# Tuning a nanobody against general stress protein CsbD

The surface this nanobody covers on general stress protein CsbD is helical and rich in charge. Acidic and basic side chains surround a small hydrophobic patch of leucine and tryptophan.

Target sequence, possibly one domain of the protein: MSAGSARLTFTQKALRERWDDVKQQWSDQVSRDFEKNHLLPLDHQTSAAIRAMDKIAEVLHKIRQDCS

Starting nanobody: QVQLVESGGGSVQAGGSLRLSCAASGNTDSILYMGWFRQGPGKEREGVASIHPEYDVTYYTDSVKGRFTISQDNAKNTIYLQMNSLKPEDTAMYFCAGAHGSFFAGLEPEDYEYWGRGTQVTVSS

In silico complex, binder last:
Amino acid sequence: MSAGSARLTFTQKALRERWDDVKQQWSDQVSRDFEKNHLLPLDHQTSAAIRAMDKIAEVLHKIRQDCS
Amino acid sequence: QVQLVESGGGSVQAGGSLRLSCAASGNTDSILYMGWFRQGPGKEREGVASIHPEYDVTYYTDSVKGRFTISQDNAKNTIYLQMNSLKPEDTAMYFCAGAHGSFFAGLEPEDYEYWGRGTQVTVSS
Repeated sequence: MSAGSARLTFTQKALRERWDDVKQQWSDQVSRDFEKNHLLPLDHQTSAAIRAMDKIAEVLHKIRQDCS
Repeated sequence: QVQLVESGGGSVQAGGSLRLSCAASGNTDSILYMGWFRQGPGKEREGVASIHPEYDVTYYTDSVKGRFTISQDNAKNTIYLQMNSLKPEDTAMYFCAGAHGSFFAGLEPEDYEYWGRGTQVTVSS
């Protein structure tokens, strides 16, 4: 895991924890719509971005080893 | 305190179908997400399908889209995986998993905290 993808992963986990805290005090139709329509798609695309960053880092690391 | 029990595995020929079931018991009020994972010989565990029960939002890994369907029966605390058009590369131990938490994309094994023992699916060519 690259340094950039590690930061994004940490931030993703932090957002999940913060939302759990918010839901303890705010659980109505508005908060559920926000989770479904905004947070779930964001989390899905964030996971895809993390995977892409790790693939690029892996490719670059292999290029460095092959050229050394 | 949570138990997940898979069933429905077995052997089929390529092109065949199987339906897996996962029954949840114990303190199931704490499970907000469920999903199916698989691990083939010598491979790492990978996500197959997940479901967010409240929103009925599902995610699938690309290799199973159009062939597999995850569904739920909330009255029985059970999820299902309908597997159609099975291929030899689908051969794996299939695991049911559950998670406590607010939200996530649902296909990363490290996000799940409760696991079943698995059920073997073998697809012969």

Structures and outcomes here are computed, not measured: each effect on binding is judged from a predicted complex. Numbering runs sequentially along each chain, without an antibody scheme, and the nanobody's binding loops are CDR1, CDR2 and CDR3.

Each step is compared with the baseline, the best design so far. The starting nanobody has no reliable pose on the target, so we begin without contacts we can trust.

## Step 1: Tyr55 to Ser, Gly101 to Thr

Swapping Tyr55 to Ser in CDR2 and Gly101 to Thr in CDR3 brings a predicted loss in binding. One swap removes an aromatic ring and the other restricts a flexible backbone, but without a settled pose neither can be blamed.

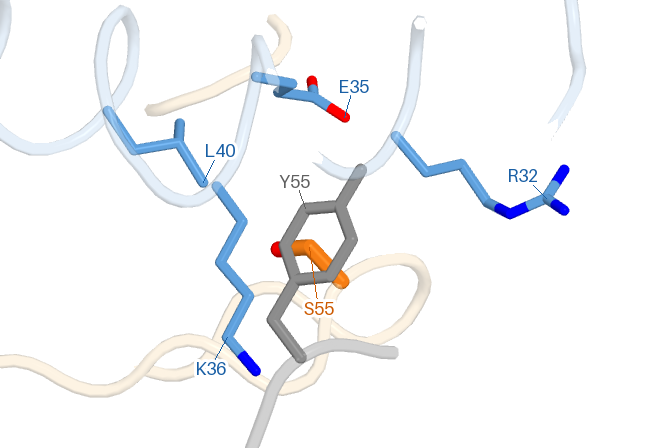
Tyr55 to Ser with target Arg32, Glu35, Lys36 and Leu40; close-ups show the old side chain in gray, the new in orange and target residues in blue. Only one of the repeated predictions is pictured each time, with dashes for its possible hydrogen bonds; the description keeps to bonds found in a majority of the models.

## Step 2: Ser102 to Met

With Ser102 to Met in CDR3, predicted affinity probably falls. A small hydroxyl gives way to a long, greasy chain, and the placement stays uncertain.

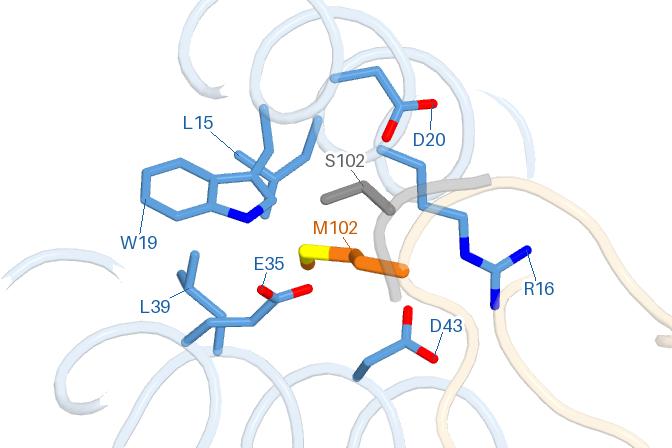
Ser102 to Met with target Arg16, Trp19, Asp20 and Glu35.

## Step 3: Tyr55 to Lys

Tyr55 to Lys is expected to weaken the complex. A flexible positive side chain seems a poor substitute for the ring.

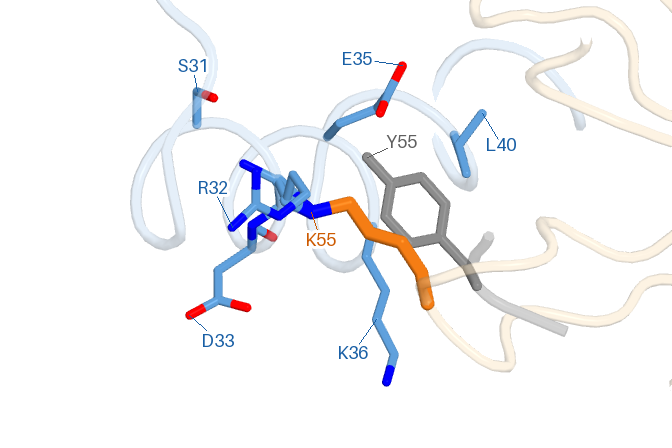
Tyr55 to Lys with target Arg32, Glu35, Lys36 and Leu40.

## Step 4: Phe103 to Gly

Phe103 to Gly in CDR3 makes little difference to predicted binding. Losing the whole side chain suggests that this ring contributes little here. The baseline stays.

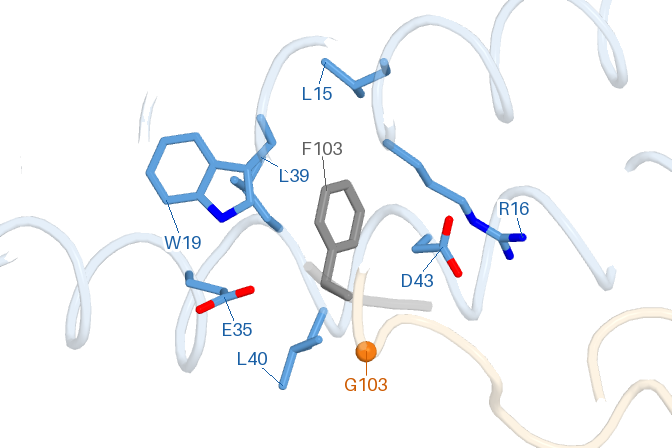
Phe103 to Gly with target Arg16, Trp19, Leu39 and Leu40.

## Step 5: Tyr55 to Ile

When Tyr55 changes to Ile, modelled affinity falls. Hydrophobic bulk alone apparently cannot replace tyrosine.

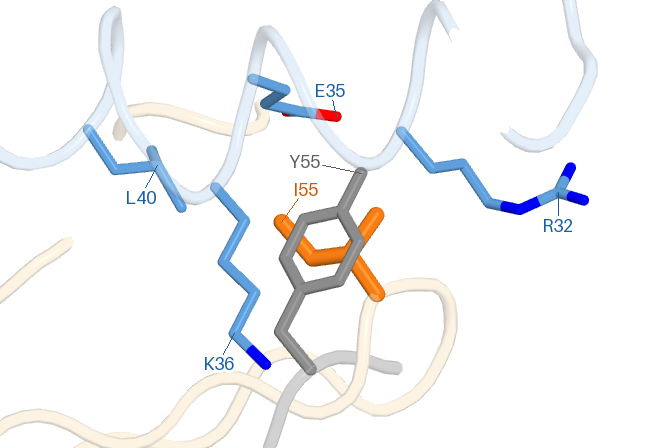
Tyr55 to Ile with target Arg32, Glu35, Lys36 and Leu40.

## Step 6: Gly101 to Ser, Ala105 to Asp

Gly101 to Ser and Ala105 to Asp should leave the complex about as strong as before, by prediction. These polar additions to CDR3 do not settle the pose and are not kept.

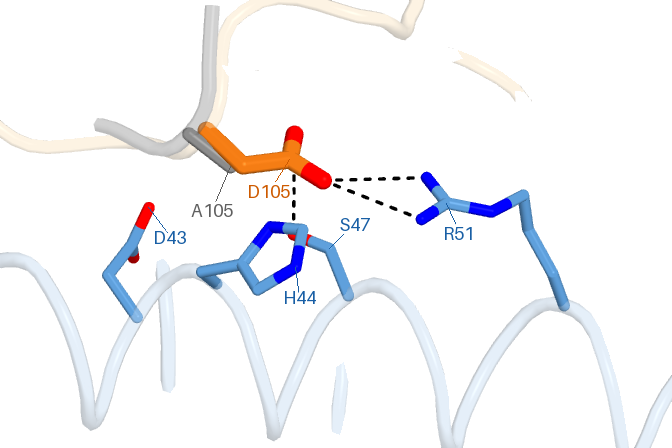
Ala105 to Asp with target Asp43, His44, Ser47 and Arg51.

## Step 7: Asp111 to Gly

For Asp111 to Gly in CDR3, the computed result is a loss. The swap removes a negative charge and loosens the backbone, and either could matter.

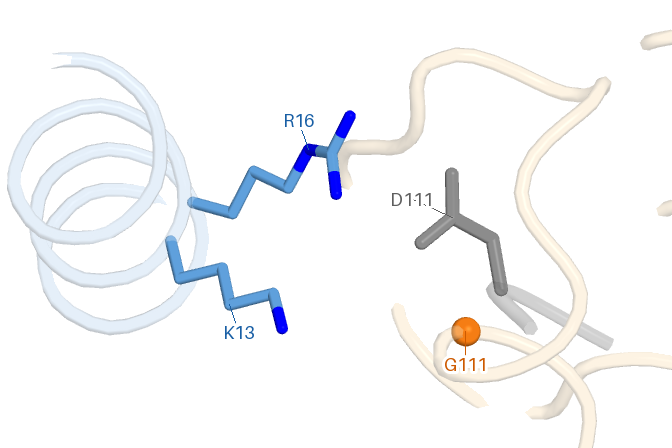
Asp111 to Gly with target Lys13 and Arg16.

## Step 8: Tyr59 to Val

Changing Tyr59 to Val in CDR2 lowers predicted affinity. Valine lacks tyrosine's reach and hydroxyl, though no dependable contacts show which is missed.

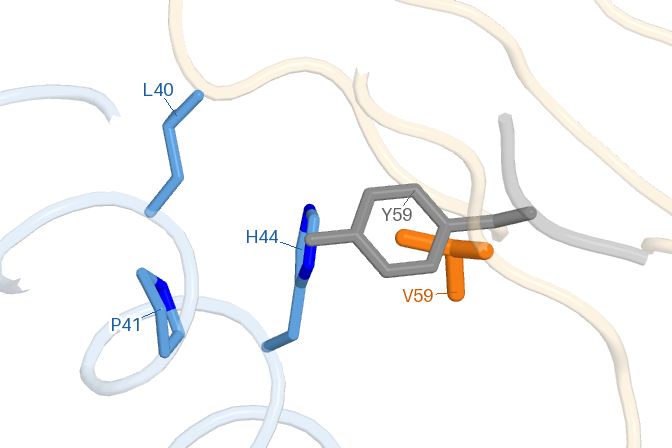
Tyr59 to Val with target Leu40, Pro41 and His44.

## Step 9: Tyr55 to Arg, Val57 to Leu, Phe104 to Asp

Tyr55 to Arg, Val57 to Leu and Phe104 to Asp are together expected to weaken the complex. Charges replace rings in both CDR2 and CDR3, and the effects cannot be separated.

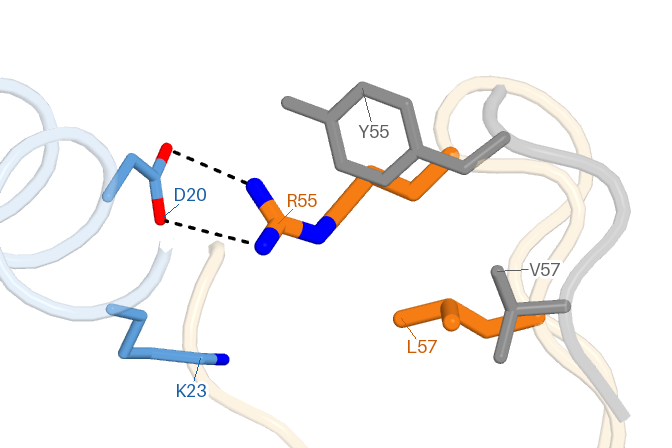
Tyr55 to Arg and Val57 to Leu with target Asp20 and Lys23, the old binder laid onto the new pose.

## Step 10: Ser102 to Leu

Ser102 to Leu gives a predicted loss. Taken with methionine, this hints that large hydrophobic side chains do not suit the position.

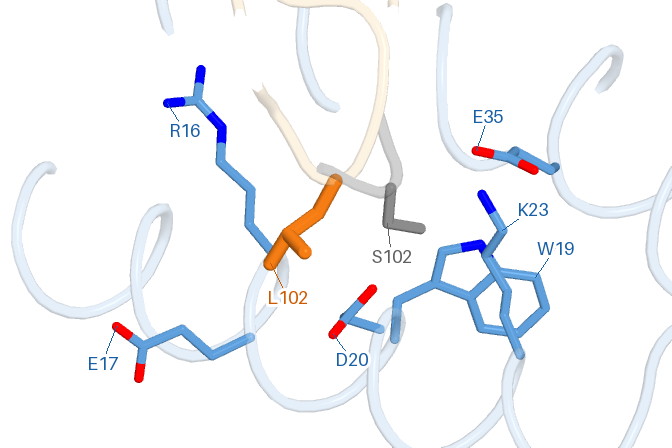
Ser102 to Leu with target Glu17, Trp19, Asp20 and Lys23.

## Step 11: Val57 to Met

With Val57 to Met in CDR2, modelled affinity holds roughly steady. A longer nonpolar chain seems tolerated, but the baseline keeps valine.

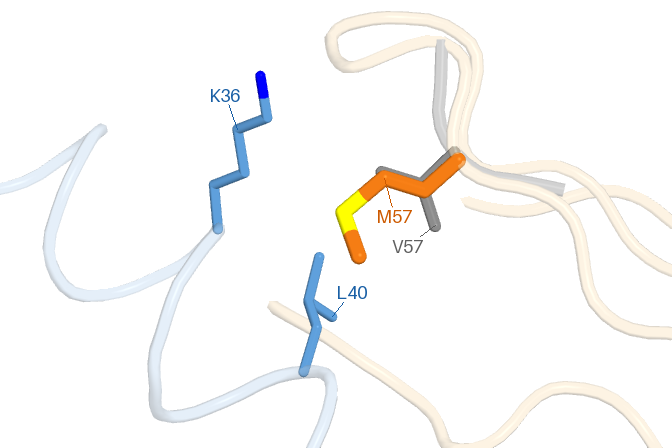
Val57 to Met with target Lys36 and Leu40.

## Step 12: Val57 to Thr, Tyr59 to Leu, Ser102 to Leu

Combining Val57 to Thr, Tyr59 to Leu and Ser102 to Leu is predicted to weaken binding. Leu102 is already unfavorable alone, so this says little about the two CDR2 swaps.

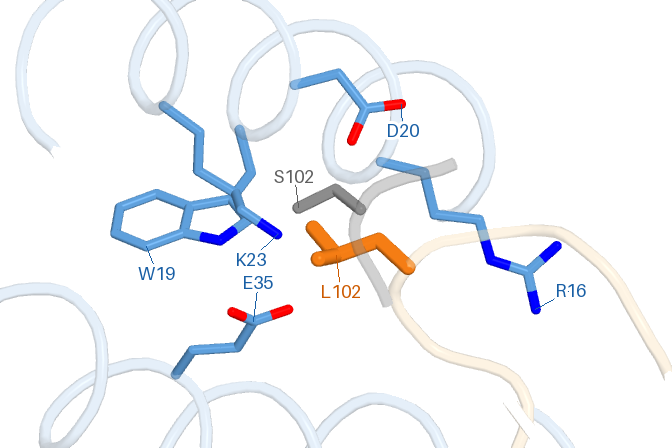
Ser102 to Leu with target Arg16, Trp19, Asp20 and Lys23.

## Step 13: His52 to Ile

His52 to Ile in CDR2 comes out as a computed loss. A flat, polar ring becomes a branched hydrocarbon, but the uncertain pose offers no explanation.

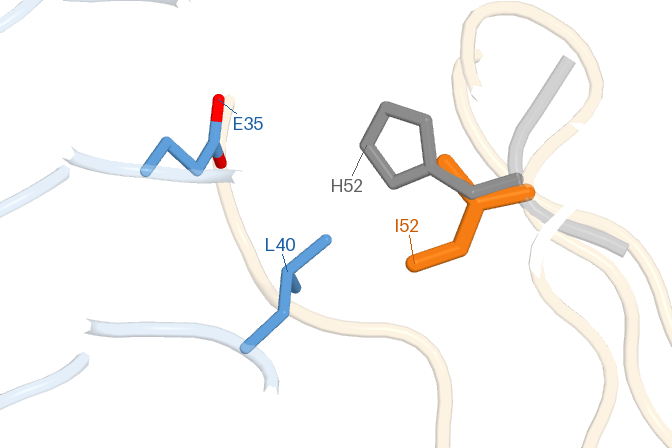
His52 to Ile with target Glu35 and Leu40.

## Step 14: Tyr55 to Gln

Swapping Tyr55 to Gln lowers predicted affinity. Small, charged, aliphatic and amide replacements have now all fallen short, suggesting that the aromatic ring matters. The starting design remains the baseline.

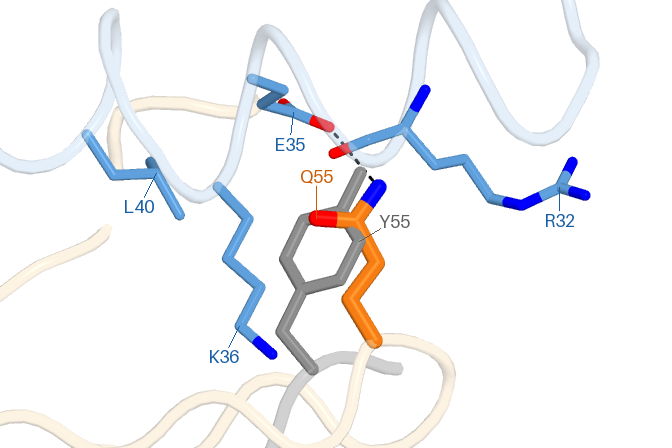
Tyr55 to Gln with target Arg32, Glu35, Lys36 and Leu40.

## Step 15: Gly101 to Asn, Phe103 to Leu, Phe104 to Gly

Gly101 to Asn, Phe103 to Leu and Phe104 to Gly are expected to strengthen the complex, and all three enter the baseline.

A credible pose now emerges for CDR3. Asn101 hydrogen-bonds to target Asp20, and the Gly104 backbone to target Arg16. Leu103 nestles against the target's hydrophobic Trp19, Leu39 and Leu40, along with Arg16 and Glu35. Shedding two bulky rings may let the loop sit closer, though no single swap can claim the credit.

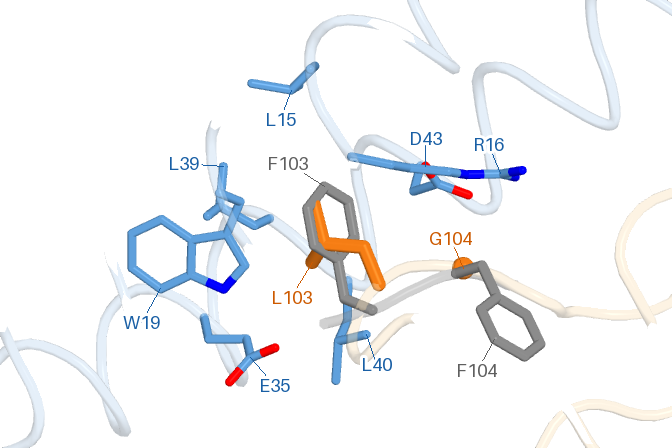
Phe103 to Leu and Phe104 to Gly with target Arg16, Trp19, Leu39 and Leu40.

## Step 16: His100 to Thr, Ala105 to Asp

His100 to Thr and Ala105 to Asp, both in CDR3, bring a predicted gain and are carried forward.

Position 100 has no stable contact before or after. Ala105 has none either, but Asp105 forms a salt bridge with target Arg51, rests against and hydrogen-bonds to His44, and reaches Asp43 through a backbone hydrogen bond. Binder Ser102 loses its hydrogen bond to target Glu35.

The aspartate is the likelier contributor, although it is never tested alone. Step 6 includes it with no gain, so it may depend on the reshaped loop.

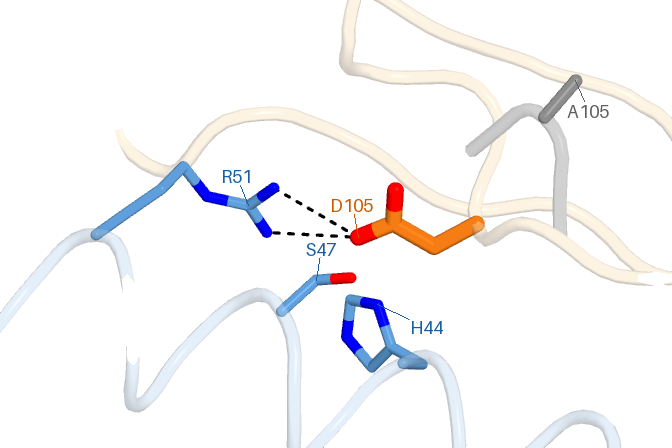
Ala105 to Asp with target His44, Ser47 and Arg51, the old binder laid onto the new pose.

## Step 17: Leu32 to Lys

With Leu32 to Lys in CDR1, predicted affinity rises sharply, and this becomes the baseline.

Neither side chain touches the target consistently. Elsewhere, binder Asn101 and the Ser102 backbone gain hydrogen bonds to target Asp20, while binder Glu54 comes near the like-charged target Glu35. Lysine may help position the neighboring loops, but the contacts do not explain so large a gain.

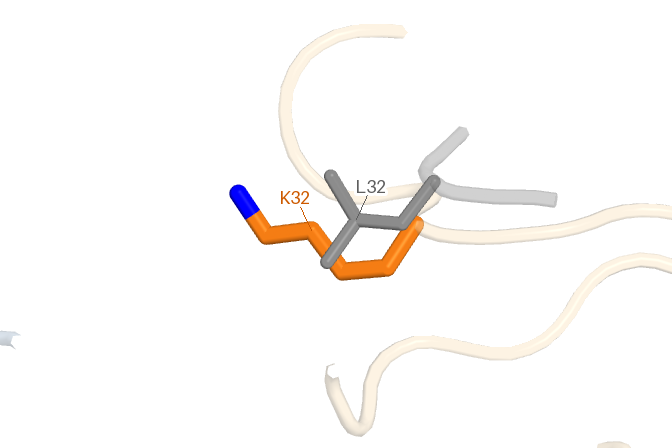
Leu32 to Lys, with no target residue close enough to draw.

## Step 18: Tyr59 to Glu

Tyr59 to Glu is expected to weaken the complex greatly, so tyrosine stays.

Tyr59 hydrogen-bonds to the backbone of target Leu40 and lies against His44, whereas glutamate only grazes His44. CDR3 changes too: Gly104 loses a backbone hydrogen bond to target Asp43, and Asp105 loses its hold on His44. New packing of Asn101 on target Asp20 and Asp105 on target Ser47 does not compensate. The ring plausibly braces this part of the interface, which also fits the loss with valine.

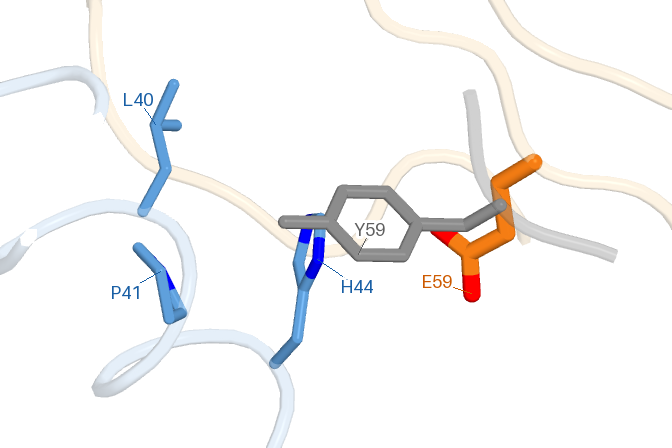
Tyr59 to Glu with target Leu40, Pro41 and His44.

## Step 19: Tyr55 to Leu, Asn101 to Asp

Tyr55 to Leu and Asn101 to Asp produce a predicted loss, and neither is kept.

Leu55 retains tyrosine's packing on target Arg32, Glu35 and Leu40, but loses the Lys36 contact and the hydrogen bond to Glu35. Asn101 donates hydrogen bonds to target Glu17 and Asp20, while Asp101 instead puts a negative charge beside Asp20. Both swaps could hurt.

Tyr59's packing on target His44 and Gly104's bond to target Asp43 also disappear, as does the close approach of Glu54 to target Glu35.

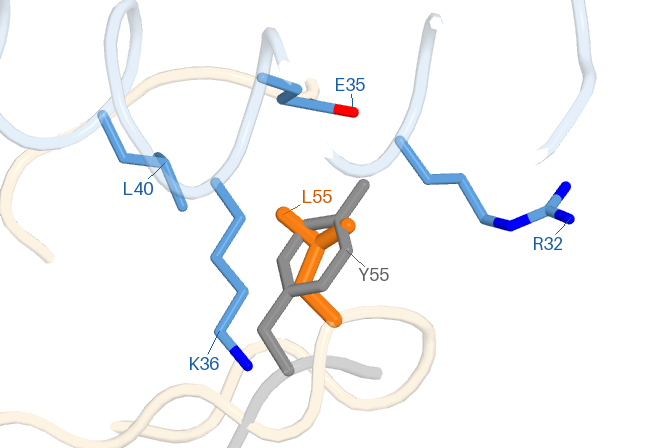
Tyr55 to Leu with target Arg32, Glu35, Lys36 and Leu40.

## The resulting design

The best design comes from step 17 and carries Leu32 to Lys, His100 to Thr, Gly101 to Asn, Phe103 to Leu, Phe104 to Gly and Ala105 to Asp. Its interface is confidently modelled, and its predicted binding is far better than the start's.

Final sequence: QVQLVESGGGSVQAGGSLRLSCAASGNTDSIKYMGWFRQGPGKEREGVASIHPEYDVTYYTDSVKGRFTISQDNAKNTIYLQMNSLKPEDTAMYFCAGATNSLGDGLEPEDYEYWGRGTQVTVSS

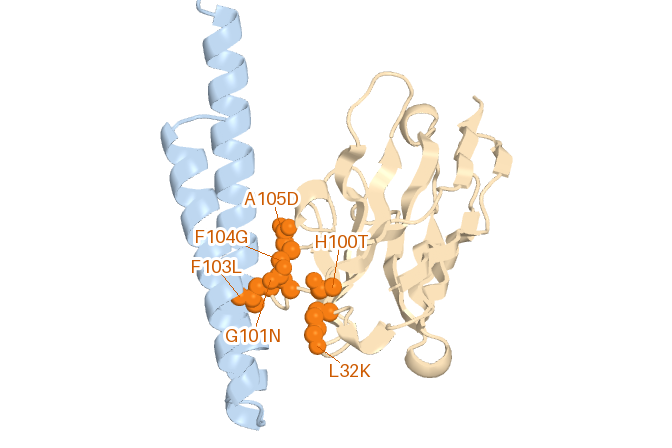
The whole final complex, with the target pale blue, the binder pale orange and side chains that differ from the start as orange spheres.

## What CsbD wants from a binder

In CDR3, the predictions favor a leucine at 103 on the target's Trp19, Leu39 and Leu40, flanked by small or polar residues. Asn101 and Ser102 offer neutral hydrogen-bonding groups to target Glu17, Asp20 and Lys23, and Gly104 bonds to Asp43 through its backbone. Binder acids belong opposite the target's arginines: Asp105 and Glu108 at Arg51, and Asp111 at Arg16.

In CDR2, they favor tyrosines at 55 and 59, which combine broad packing with hydrogen bonds, supported by His52 on target Leu40 and Val57 on target Lys36. They also favor lysine at binder position 32, apparently for an indirect reason.

They argue against replacing either tyrosine or His52, removing the acid at 111, putting hydrophobic bulk at 102 and, less certainly, placing a negative charge at 101 beside target Asp20.